The target was an HTH marR-type domain-containing protein from Halobacteria.

Target sequence: MGSPGRKKDVSDMEILRAIQTIPGPAFLTSELADRIGLSRQGTSRRLHDLEEEGLLATKKAGGRRLWWLTYDGERRLAEDSS

Starting nanobody, numbered sequentially along the chain: EVQLVESGGGLVQAGGSLRLSCAASGSISSILVMGWYRQAPGKQRVVVASIISDGSTIYSNSVKGRFTISRDNAKNTVYLQMNSLKPEDTAVYYCWLLDESSNHYWGQGTQVTVSS

Backbone model:
């Protein structure tokens, strides 16, 4: 029963744009959670949804979960920014 | 503070090979990931290959089977062996490091140019 960590509905595109503000090609769940104002659990759920769509890839290592944009994710962002 | 120094870039004919090196120095805390991304003119940067603190590796689909990332644990150095190079591999290749404190570092980049 998740307690709220959401401030308001955040769109998939808002999430993808926030990822671009992180200063590396890969990031941790906590880094994105801080940027979009959701709980780590809520952020993780949204990131797994995007991974299932093929826009992100992920790997667990060091007790942490690492995420990065796939080529399709990068293309989605480039198409939308015009 | 961490410094990353890249070397090994250059000009090579298609089908050839290059080996990139990246050495991390300075106040290095727990390294979570080291790896490479590349950016060609007018294109978005993409992750090429990464090696994680547990030794596991990640490759983009475009380089699987041709590129190999490896790490010398004693020197905090990663290598990218690039075989069967194609003109599409032409880009500036950047070394990148993410530590366990969420700090990101990257180098100046090294140019790789593959002629047909």

All structures and effects described here are model predictions, untested by experiment.

The first step combined D54S and E100Y, and its predicted effect was positive. In CDR3, Y100 kept the backbone hydrogen bond to target R64 and added packing against target G62, while binder L98 reached target L28. A ring plausibly suited the exposed backbone of a glycine. In CDR2, S54 gave up only a marginal contact with target K60. This variant became the current lead.

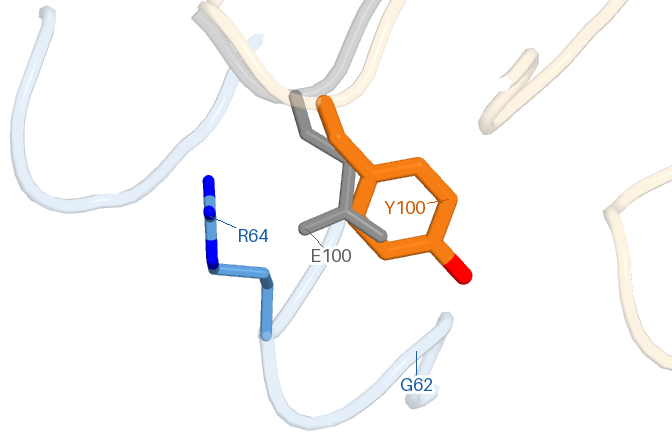
E100Y near target G62 and R64, with the old side chain gray, the new one orange and target residues blue. Here and below, any dashes link polar atoms that lie close in one sampled model; the text counts only contacts that most of the models share.

I58Y with S102A had a strongly negative predicted effect. Binder I58 had rested against target K59 and W68, and binder S102 against target E31. The variant could not be placed reliably, leaving open whether the larger ring or the missing hydroxyl mattered.

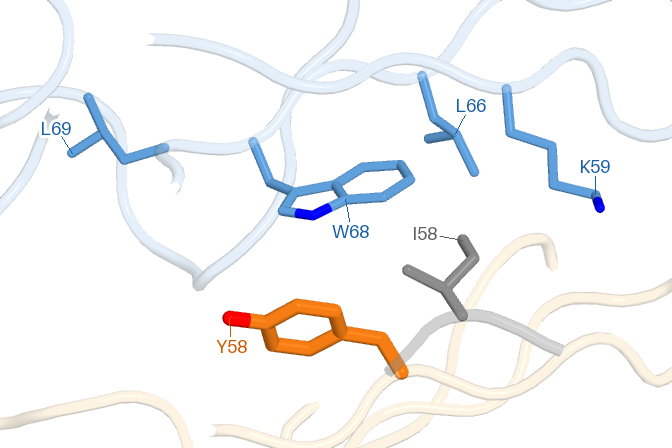
I58Y beside target K59, L66 and W68.

For three CDR2 mutations, I52T, S53I and S54E, the prediction was positive. The smaller T52 kept target A61 but released target K59, and I53 remained peripheral. Where serine had made no lasting contact, E54 lay against target A61 and hydrogen-bonded to the backbone of target G62, probably helped by its longer reach. Binder Y100 also bonded to that backbone, and binder L32 gained target G62 and R64. All three mutations entered the current lead.

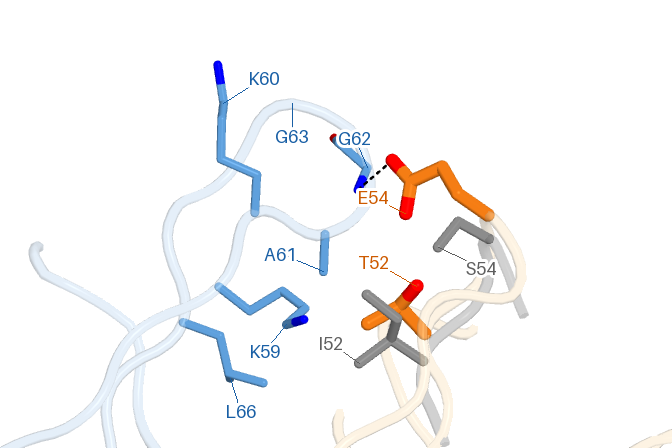
I52T and S54E along target K59 to G63.

Next came W96F, L98V and H104Y in CDR3, with a sharply negative predicted effect. The original side chains had covered target P23 to A26 and L28, and binder H104 had hydrogen-bonded to target E31. With no dependable pose for the variant, no single mutation could be blamed.

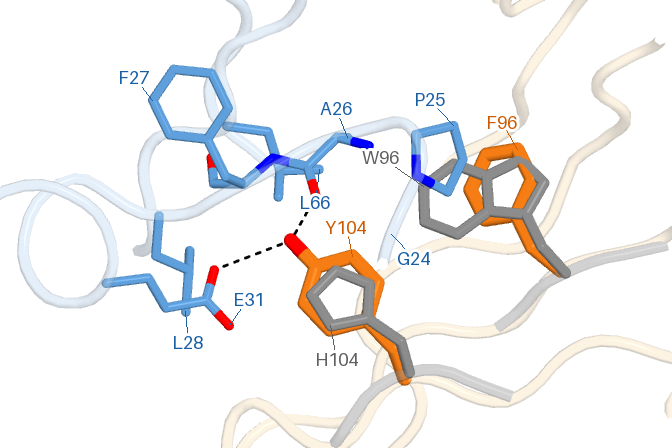
H104Y and W96F near target P25, A26 and E31.

The predicted effect of T52E with E54Y was negative. Binder E52 retained target A61 and took over the bond to the G62 backbone, while binder Y54 packed on G62 but lost both that bond and A61. Moving the glutamate apparently did not reproduce the earlier fit.

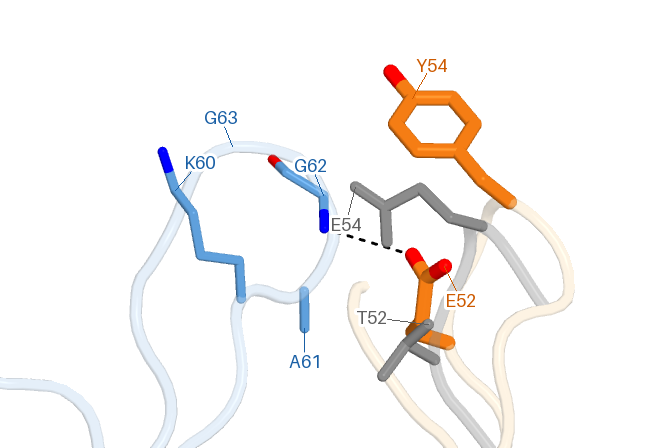
E54Y and T52E beside target A61 and G62.

L32F and S56R together proved strongly negative in the prediction, and no reliable complex emerged. In CDR1, L32 had sat among target L28, A61, G62 and R64, where a rigid ring may have been hard to accommodate. Binder S56 had only grazed target K59, so arginine there might have brought like charges together.

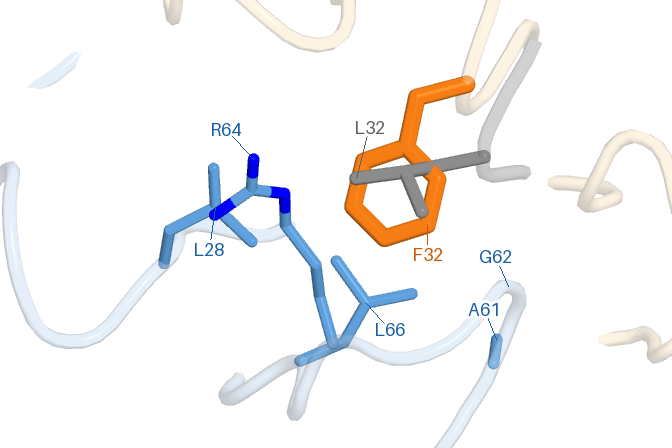
L32F among target L28, A61, G62 and R64.

The step pairing I58Q and L98F was predicted to be neutral. Binder F98 extended its packing from target L28 to E31 and L66, but binder Q58 largely let go of target K59 and W68. Elsewhere, binder S56 and W106 gained hydrogen bonds, while binder L32, V47 and H104 lost some packing. Gains and losses seemed to cancel, and the current lead stood.

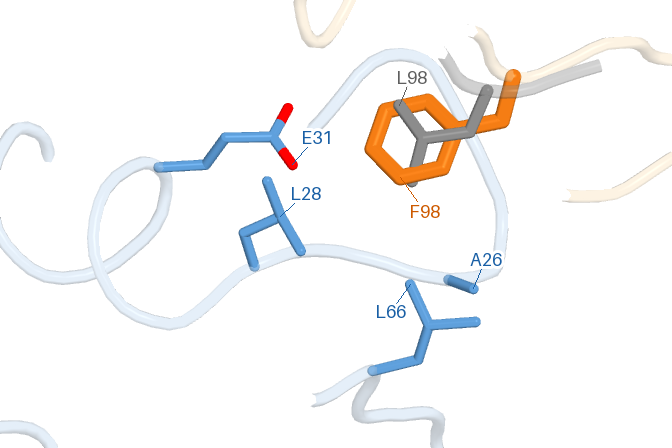
L98F near target L28, E31 and L66.

A negative predicted effect followed from L98V with Y100I. The shorter binder V98 lost target L28 and only brushed A26. Binder I100 preserved the backbone bond to target R64, which needs no particular side chain, but lost the packing and hydrogen bond at G62. A new salt bridge between binder R45 and target E74 evidently did not compensate.

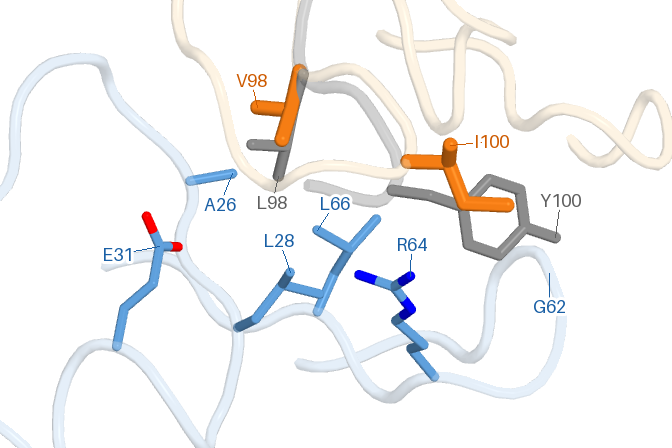
Y100I and L98V near target L28, G62 and R64.

T52D, W96V and L98M gave a strongly negative prediction. Binder D52 formed a salt bridge with target K59, and binder M98 touched target P25 as well as L28. However, binder V96 kept only P25, binder L32 lost L28 and G62, and binder V47 lost P25. Thinner hydrophobic packing may have outweighed the new charge pair.

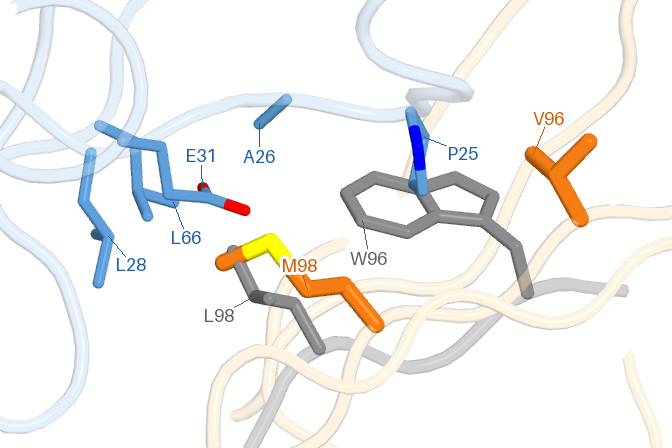
L98M and W96V near target P25, A26 and L28.

With I58P and W96F, the predicted effect was positive. Proline at binder position 58 kept target K59 and W68, and may have stiffened the end of CDR2. Binder F96 released target A26 but still presented an aromatic face to P25, a favorable pairing with proline. Framework R45 gained packing on target P25 and a salt bridge to E74, although binder L32 lost G62. Both mutations joined the current lead, which suggested that W96F alone had not caused the earlier CDR3 setback.

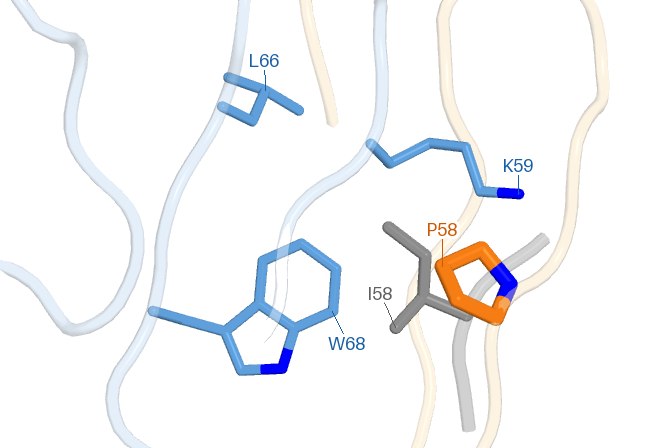
I58P against target K59, L66 and W68.

Combining S30R, E54D and H104F was strongly negative in the prediction, which offered no trustworthy pose. Binder S30 had lacked steady contacts, but the other two positions had carried hydrogen bonds. Aspartate might have fallen short of the target G62 backbone, and phenylalanine could not reproduce histidine's bonds to target E31 and the P23 backbone.

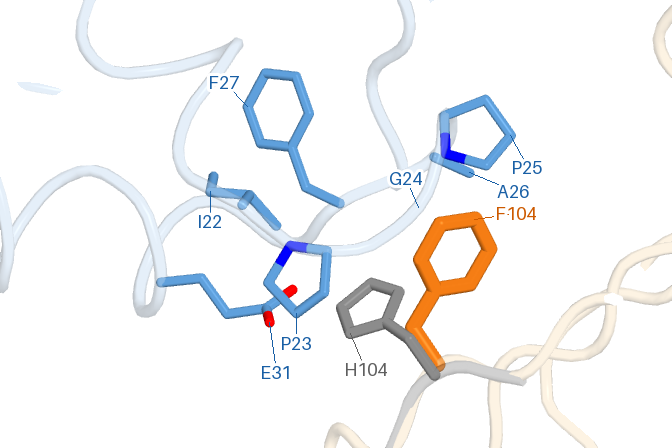
H104F near target P23 and E31, with the variant laid onto the earlier design's pose.

L98Y with S102G had a large negative predicted effect. Binder Y98 added target A26 and L66 to leucine's partners, F27 and L28, and hydrogen-bonded to E31. Meanwhile, binder G102 lost target E31, binder L32 lost L28, binder P58 lost K59, and the framework salt bridge broke. A richer set of contacts at one position thus came with losses across the interface.

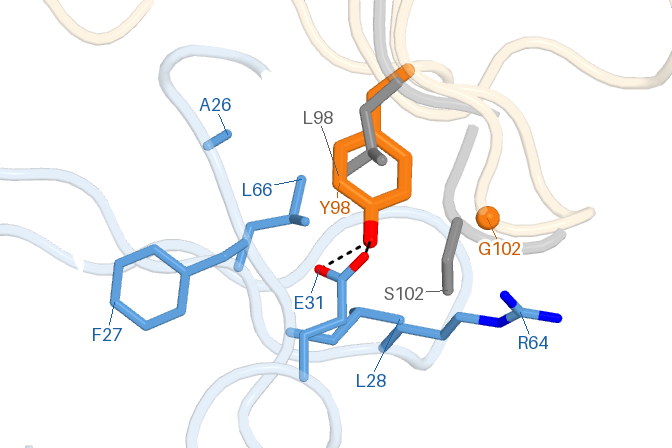
L98Y and S102G near target F27, L28 and E31.

For L32P, L98R and H104Y, the predicted effect was again strongly negative, with no credible placement. The mutations removed both binder leucines contacting target L28, introduced a charge by that hydrophobic patch, and replaced the histidine bonded to target P23 and E31. Any of these could have contributed.

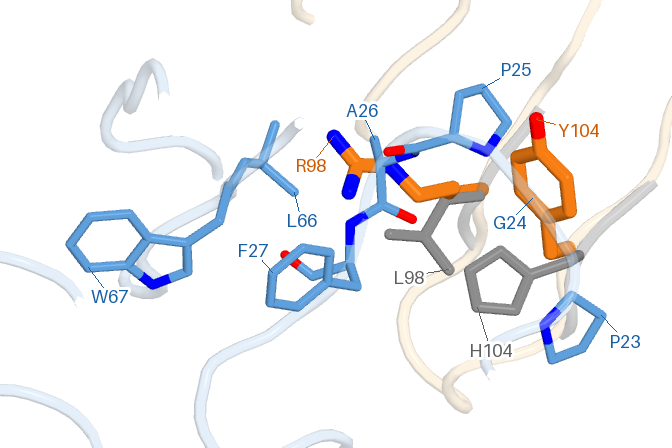
H104Y and L98R near target P23 to F27, with the variant laid onto the earlier design's pose.

The prediction for L98F with Y100N was heavily negative and its pose uncertain. Binder L98 had contacted target F27 and L28, and binder Y100 had covered G62. Since F98 had appeared in a neutral step, losing the tyrosine was the likelier cause, although the current lead had since changed.

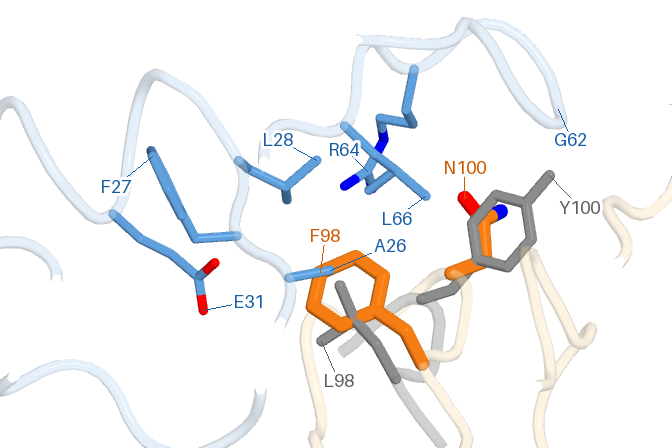
L98F and Y100N near target L28, G62 and R64.

P58M, L98F and Y100Q produced a strongly negative predicted effect. Binder F98 spread across target A26 to L28, E31 and L66, yet binder L32 lost L28, and binder S102 and H104 lost packing on E31, perhaps displaced by the ring. Binder M58 kept target W68 but not K59, and binder Q100 retained only the backbone bond to R64.

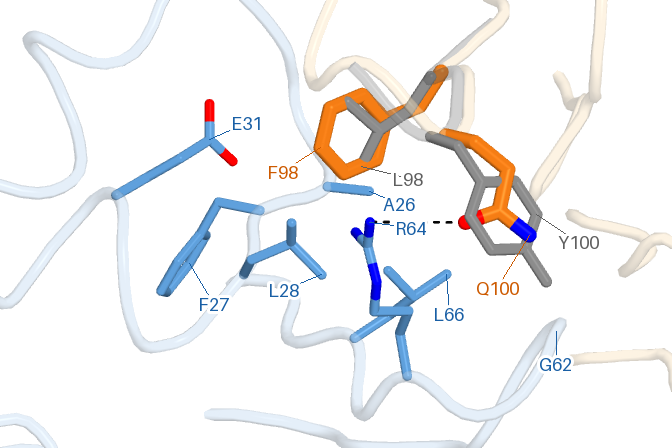
L98F and Y100Q near target L28, E31 and G62.

The predicted effect of T52F with Y100D was severely negative. Binder F52 reached beyond target A61 to L66 and W68, while binder D100 lost G62. The nanobody shifted, separating its L32, V33 and Y37 from target L28, L66 and P25, respectively. The added bulk at position 52 may have forced that movement.

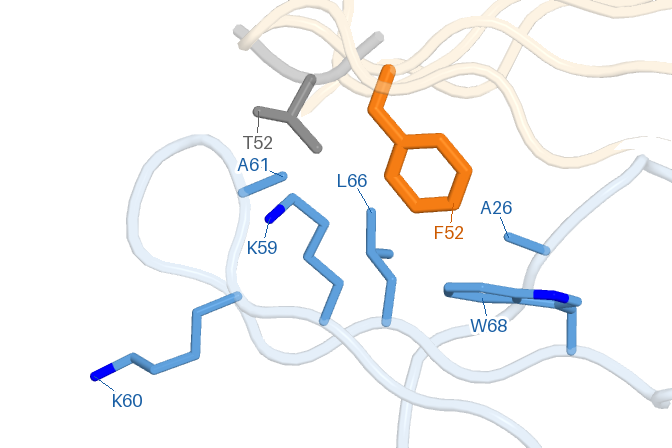
T52F near target A61, L66 and W68.

T52V, E54Y and H104W were strongly negative in the prediction, and the nanobody adopted a different pose. Binder V52 and Y54 left target A61 and G62 for the helix around E74, with Y54 hydrogen-bonding to Y71. Binder W104 abandoned target P23 and E31 for P25, A26, L66 and W68. Losing polar anchors in both loops plausibly allowed the rearrangement.

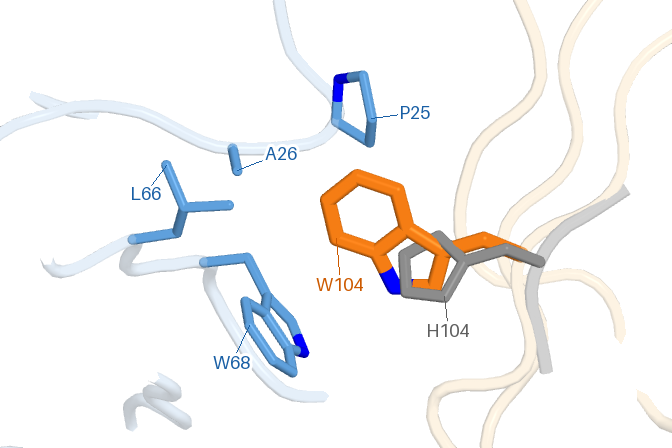
H104W near target P25, A26, L66 and W68, with the old binder laid onto the new pose.

The best design therefore carried I52T, S53I, D54E, I58P, W96F and E100Y. It was predicted to be far better than the start, with a confidently modelled interface.

Final sequence: EVQLVESGGGLVQAGGSLRLSCAASGSISSILVMGWYRQAPGKQRVVVASITIEGSTPYSNSVKGRFTISRDNAKNTVYLQMNSLKPEDTAVYYCFLLDYSSNHYWGQGTQVTVSS

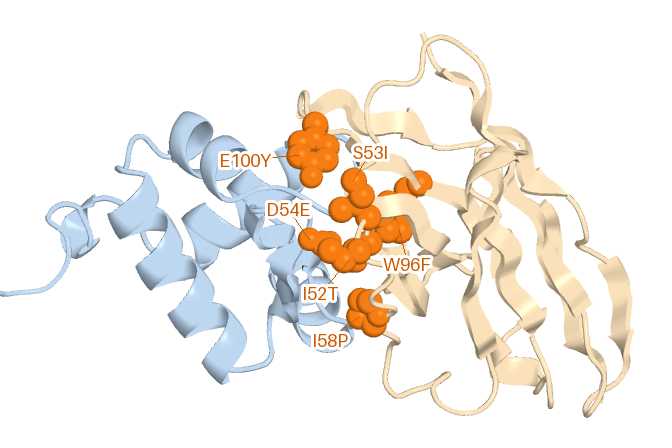
The final complex, with the target pale blue, the binder pale orange and side chains differing from the start as orange spheres.

For this target, the predictions favored hydrophobic packing held in register by hydrogen bonds. Target P25 was covered by binder F96 and framework Y37, R45 and V47, with R45 also pairing with target E74. Target L28 suited leucines at binder positions 32 and 98. The turn at target A61 to R64 suited a compact threonine at binder 52, glutamate at 54 and tyrosine at 100, the latter two bonding to its backbone. Target K59 and W68 accepted a compact nonpolar residue at binder 58, such as proline, while target P23 and E31 favored binder H104, with S102 alongside.

Because mutations always came in groups, these preferences remained inferences. The predictions argued against replacing binder H104, Y100, S102 or L32, against bulk at position 52, and against larger side chains whose new contacts came at the expense of their neighbors.